# A minibinder against a rhodanese-like protein

The binder covered two surfaces of its target, a rhodanese-like domain-containing protein from a Candidatus Competibacteraceae bacterium. One was an extended, largely hydrophobic strand near the N-terminus. The other was a helix with its neighbouring loops.

Target sequence: MSLRKIAIAVGLLLTAVAGAEPVQDIDNTQLQDLIAAGVPVIDVRTAGEWQQTGIIAGSHLMTFFDEQGKYDAQGWLQALQRIAQPDQPVALICATGGRTKAIGQFLNTQVGYQQVYNVGEGIYAWMKAGHEVVPVE

Starting binder, 79 residues: DDVDVDEDLFAFAYATPIEENGDGEVEYEIQIFVFDKDDNVYEFKAEVVVDKNGDVVEVYVYQVSGPDDIEVEVKVIIQ

Structure prediction before any mutation:
Amino acid sequence: MSLRKIAIAVGLLLTAVAGAEPVQDIDNTQLQDLIAAGVPVIDVRTAGEWQQTGIIAGSHLMTFFDEQGKYDAQGWLQALQRIAQPDQPVALICATGGRTKAIGQFLNTQVGYQQVYNVGEGIYAWMKAGHEVVPVE
Amino acid sequence: DDVDVDEDLFAFAYATPIEENGDGEVEYEIQIFVFDKDDNVYEFKAEVVVDKNGDVVEVYVYQVSGPDDIEVEVKVIIQ
């Protein structure tokens, strides 16, 4: 059985990152509490995924990885900063929590977001638990 | 290398400086996330040492989590 293979190139940037609390994986109840407290929820999925499942009402729809896995982290970050500054809380959601684990750690350790919440099992667990989603307009 | 590149895999990675050791050597940790189309997440780390002259003198890649059925090649770029 052959191994699946991927090659990556990583640039070294000398930037000091301010200490912050680790990214918190949260469940559906904690997500409801954050929404009630006015914490912005960023849905990082693709438009096709939003159309397939719907979205959590009021979430900010901001694709990070396109359908080919390409991304523009700096452009995405500029859009995020218009919604939440590094000293403000932000919740991240994707399908099952995997993409947002990576994105959340990047925001925390590279950008310095102080309070990053990852919906650890994503929108599918939210829906399976019977929580509401709304269509994308 | 005789293993085909899997087009269904994509990656996200970034480097964090850890500390300056000795006479200007800098150690970096690279966080590496690999995803497949089934939303499986693989985590790797790379330990990188850059010497006082700015040359990469060590790159050690290891898997942190996920199934052990992928191989990651890491190229470090000094900027």

All structures and outcomes here came from computation, and none was confirmed by experiment.

## The paired strands and the rim

Round 1 tried K75W, with which the binder was predicted to bind about as avidly as before. Both residues made backbone hydrogen bonds to target I8 and V10 and touched A9, so the indole found no new partner. The starting design remained the running best.

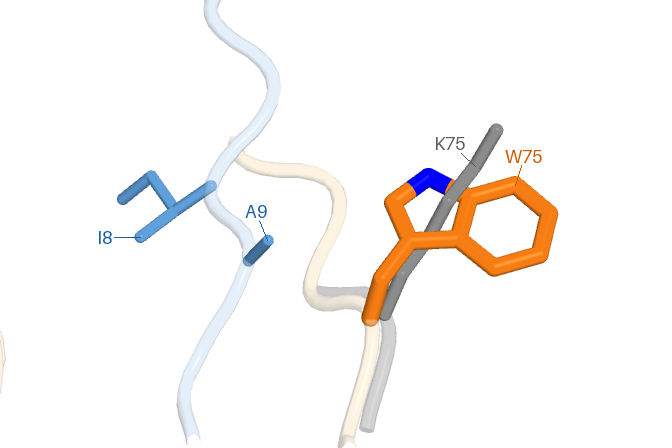
K75W beside target I8 and A9, with the old side chain gray, the new one orange and target residues blue. Here and below, any dashes link polar atoms that lie close in one sampled model; the description keeps to bonds found in a majority of the models.

In round 2, the D39E variant was essentially unchanged in predicted binding and was not kept. Glutamate preserved the salt bridge to target R99, but traded a hydrogen bond with T96 for simple contact and approached the like charge of target E49.

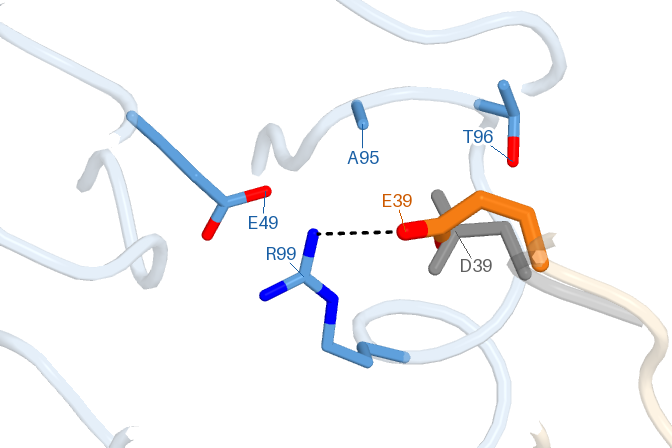
D39E with target E49, T96 and R99.

Under V34I, in round 3, modelled binding was unaffected. Isoleucine met target I6 just as valine had, and valine stayed.

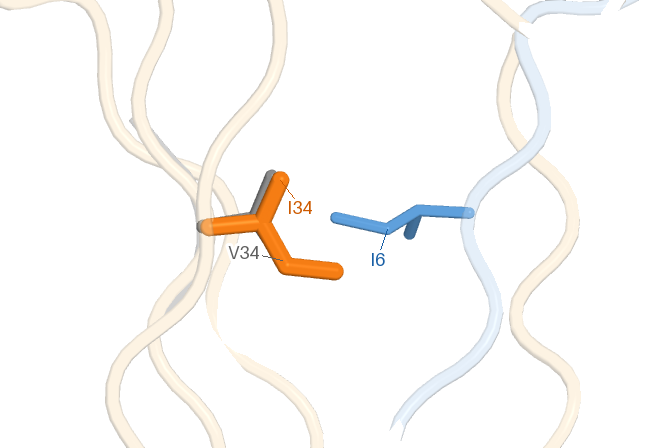
V34I beside target I6.

With V72I in round 4, the binder's computed hold stayed level. Valine had touched target I6 and I8, whereas isoleucine touched only I6. The extra bulk brought no evident benefit and was dropped.

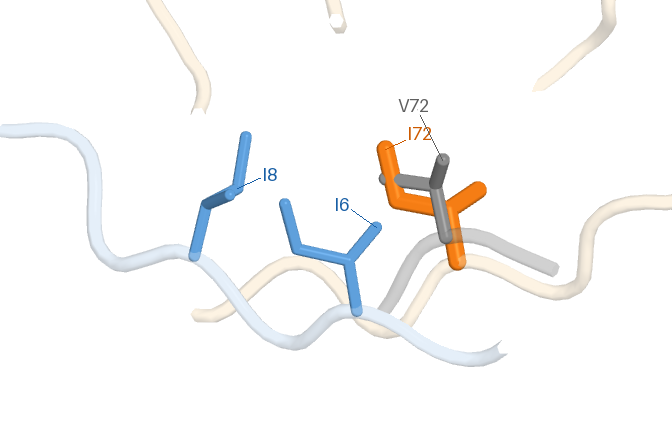
V72I with target I6 and I8.

Round 5 introduced K75I, which left predicted binding about where it was. Isoleucine generally suits strands, but it only reproduced lysine's backbone bonds and contact with target A9. The running best was still the starting design.

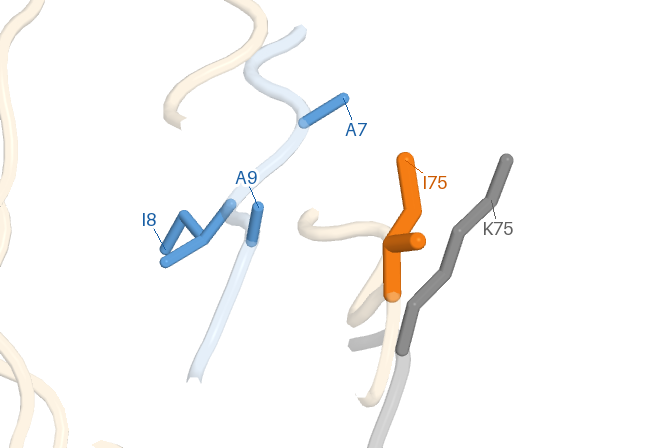
K75I with target A7, I8 and A9.

## The helix face and the ends of the strand

The round 6 variant, E7P with Y14F, was improved in predicted binding and became the running best. Binder position 7 had no steady target contact before or after, and F14 lay against target Q105, F106 and Q110 as tyrosine had. Proline may have stiffened its loop, or losing the hydroxyl may have suited the environment of F106, but the contacts did not settle which mattered.

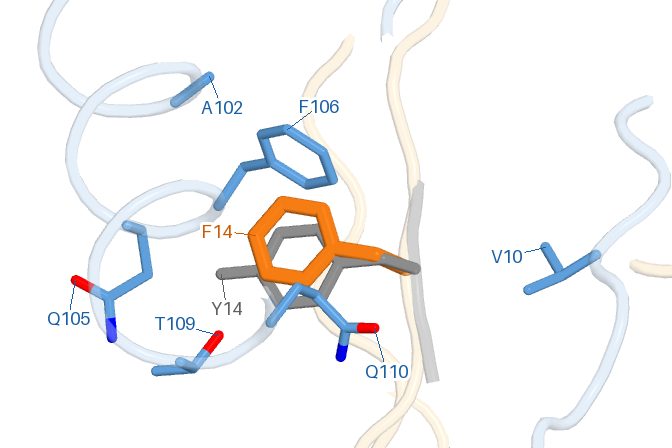
Y14F with target Q105, F106 and Q110.

Under D8E, F35Y and E43L, in round 7, computed binding was far worse, and all were discarded. Binder position 8 only grazed target R4 either way. F35 had nestled among target F65, G98, R99 and A102; tyrosine kept F65 but left the helix to hydrogen-bond with the G69 backbone. L43 lost the salt bridge to target K101. The displaced ring was a plausible cause, though it was not isolated.

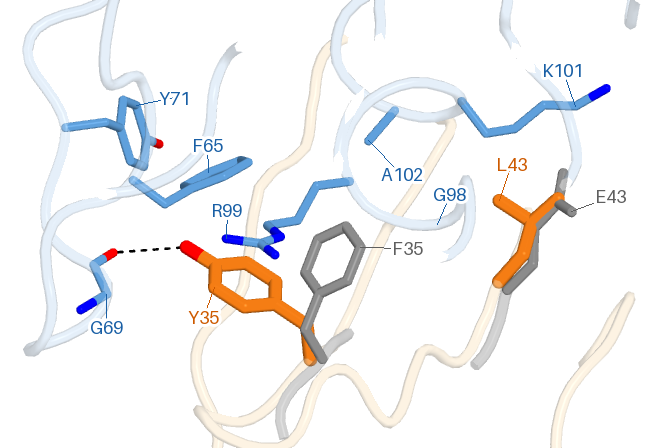
F35Y and E43L with target F65, G69, R99, K101 and A102.

Round 8 combined F10Y, Y28W and K75Q, and the binder's predicted hold tightened, making this the running best. Y10 kept phenylalanine's contacts with target F65 and G69, and Q75 kept the strand pairing. Binder Y28 had reached only target L12, while the broader tryptophan covered L12, L13 and L14. That added hydrophobic burial may have helped, as may a hydrogen bond regained between binder T16 and target Q110.

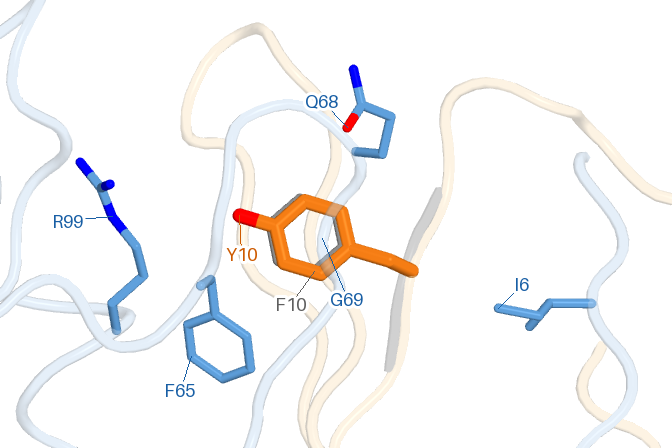
F10Y with target F65, Q68 and G69.

With D6L and F35W in round 9, the binder was expected to bind less avidly, and neither was kept. Leucine gave up aspartate's salt bridge to target R4 and backbone bond to K5. Tryptophan retained target F65 but lost G98, R99 and A102, suggesting that it was too large for that recess.

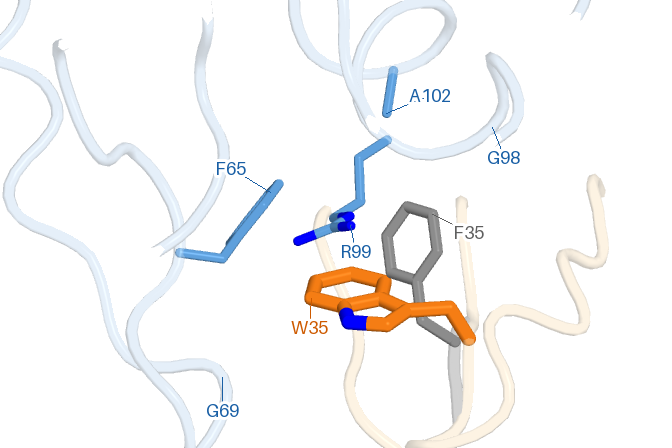
F35W with target F65, G98, R99 and A102.

## Strand register and flanking contacts

The round 10 variant, I70A with Q75L, was about unchanged in modelled binding and was not adopted. Alanine lost the contact with target R4. L75 bonded to the backbone of target I6 and I8 instead of I8 and V10, a slip of two residues. Such a shift preserves which way side chains face, perhaps explaining why it was tolerated.

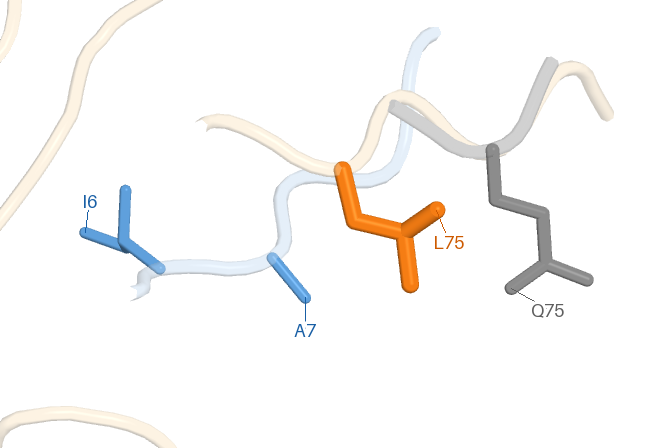
Q75L with target I6 and A7, the old binder laid onto the new pose.

Under L9I, Y10L and W28F, in round 11, predicted binding was much worse, and the running best stood. Binder position 9 kept target I6 but lost R4, position 10 lost F65, and position 28 lost L13. Binder D6 also let go of target R4 and K5. These were all hydrophobic replacements, so shape and reach probably mattered beyond hydrophobicity alone.

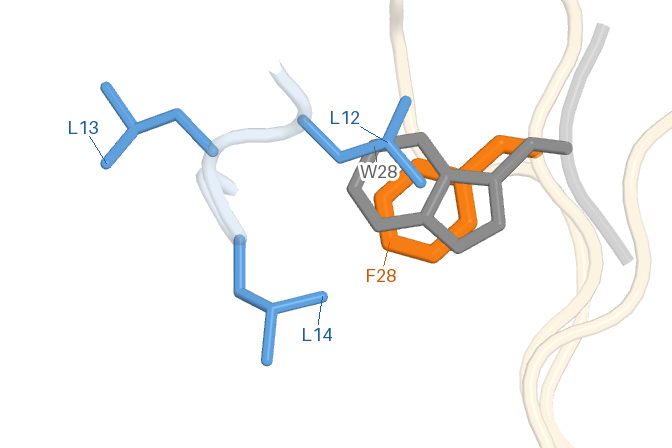
W28F with target L12, L13 and L14.

With V3E in round 12, the computed hold was maintained, and the replacement was set aside. Valine had only brushed target K5, and glutamate formed no lasting contact despite the complementary charge.

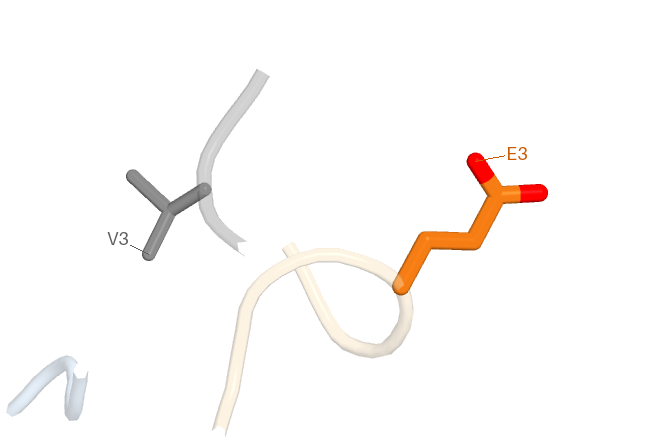
V3E, with the old binder laid onto the new pose and no target residue close enough to draw.

Round 13 brought P17L, F33W and E43G, with which the binder was predicted to bind much as before; none was carried forward. Binder position 17 still skimmed target L14, and W33 met target K101 and A102 as phenylalanine had. Glycine removed the salt bridge to K101, suggesting that this bridge was dispensable, at least in this combination.

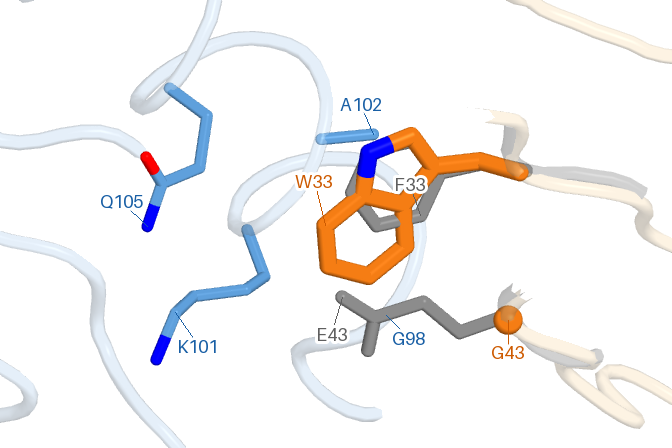
F33W and E43G with target K101 and A102.

## The target loops and the start of the helix

The round 14 variant, Y10R with N40Y, was severely impaired in predicted binding and was rejected. Tyrosine had rested against target F65 and G69, whereas arginine only grazed I6, Q68 and G69. Binder position 40 had no steady contact in either form, so the lost aromatic contact was the likelier cause.

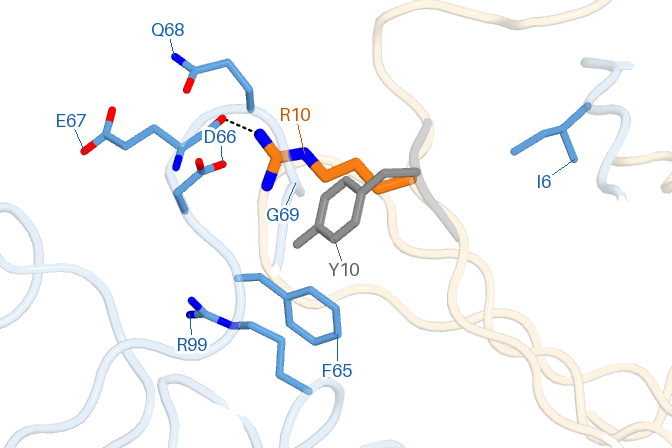
Y10R with target I6, F65, Q68 and G69.

Under V41T, in round 15, modelled binding was better, and this became the running best. Both residues sat against target G98. Threonine has nearly the shape of valine, and its hydroxyl may suit the polar backbone at the start of a helix. No new hydrogen bond appeared, however, so the contacts left the gain unexplained.

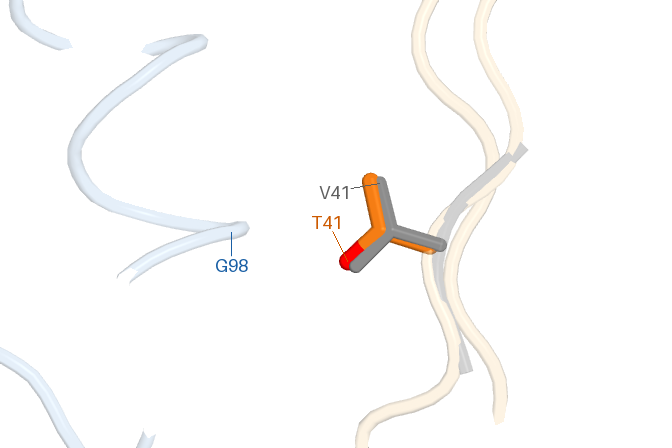
V41T beside target G98.

With L9A, D39E and D69V in round 16, the binder's predicted hold loosened, and the set was dropped. Binder A9 lost target R4 and scarcely reached I6, while V69 lost the backbone bond to R4. E39 kept its bridge to target R99 but lost its hydrogen bonds to T96 and again neared E49. Since D39E alone had been neutral in round 2, the losses along the target strand were the stronger suspects.

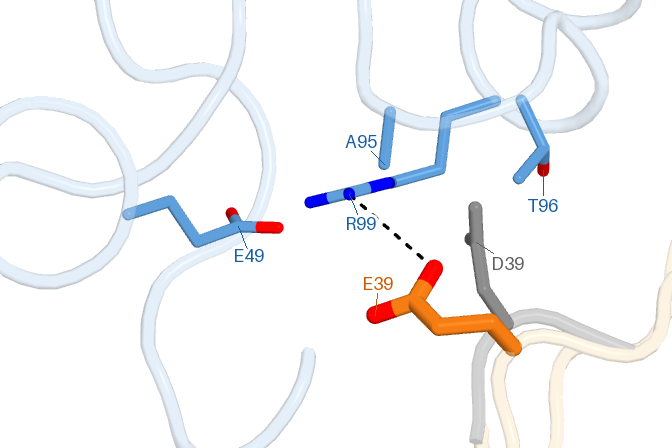
D39E with target E49, T96 and R99.

Round 17 tried D4E, Y10Q and W28A, with which the binder was expected to bind far less avidly. E4 lost the salt bridge to target K5. Q10 hydrogen-bonded to the backbone of target Q68 but left F65, and A28 touched only L12 of the target's leucine run. Removing both aromatic rings probably cost more than the new bond returned, and none of these replacements was kept.

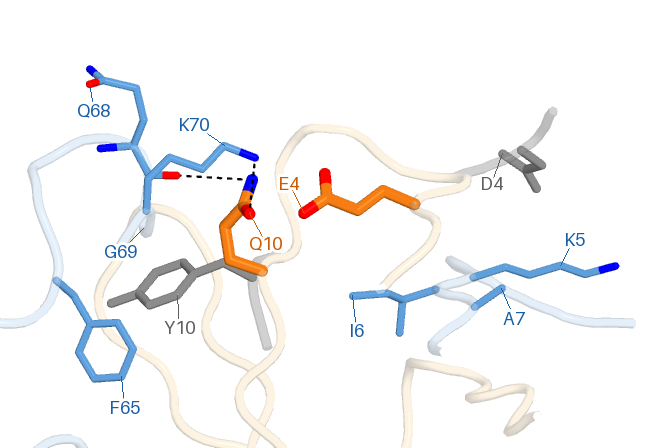
Y10Q and D4E with target K5, F65, Q68 and G69.

## What the target wanted

The best design overall came from round 15 and carried E7P, F10Y, Y14F, Y28W, V41T and K75Q. Its predicted binding was far better than that of the start, with a confidently modelled interface.

Final binder: DDVDVDPDLYAFAFATPIEENGDGEVEWEIQIFVFDKDDNTYEFKAEVVVDKNGDVVEVYVYQVSGPDDIEVEVQVIIQ

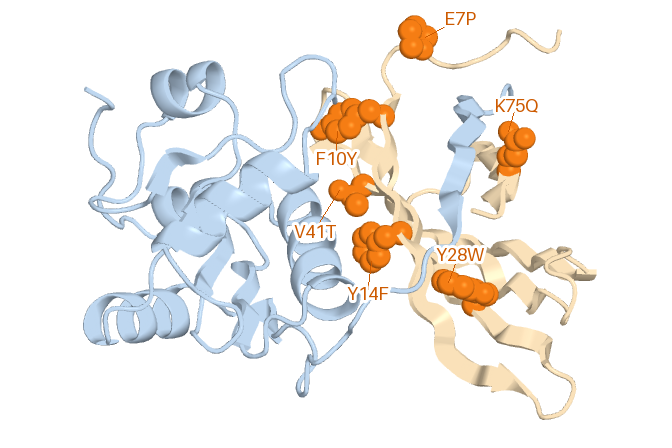
The final complex, with the target pale blue, the binder pale orange and side chains that differ from the start as orange spheres.

The predictions favored a binder strand that paired through its backbone, at positions 71, 73, 75 and 77, with target R4 to L12. The side chain at binder position 75 seemed to matter little. Aliphatic binder residues such as L9, V34 and V72 covered the target strand's hydrophobic face, and tryptophan at 28 spanned target L12 to L14.

On the helix and loops, the predictions favored aromatic binder residues: phenylalanine or tyrosine at 10 against target F65, and phenylalanine at 35 between F65 and the helix. Binder F12, never varied, and F14 met target F106. Threonine was preferred to valine at binder position 41, the only gain traced to a single replacement. Binder D4, D6, D36 and D39 complemented target K5, R4 and R99.

The predictions argued against a non-aromatic residue at binder position 10, a larger ring at 35, a smaller side chain at 28, and replacing L9 or D6. Each of these came with other replacements, so their individual costs remained inferences.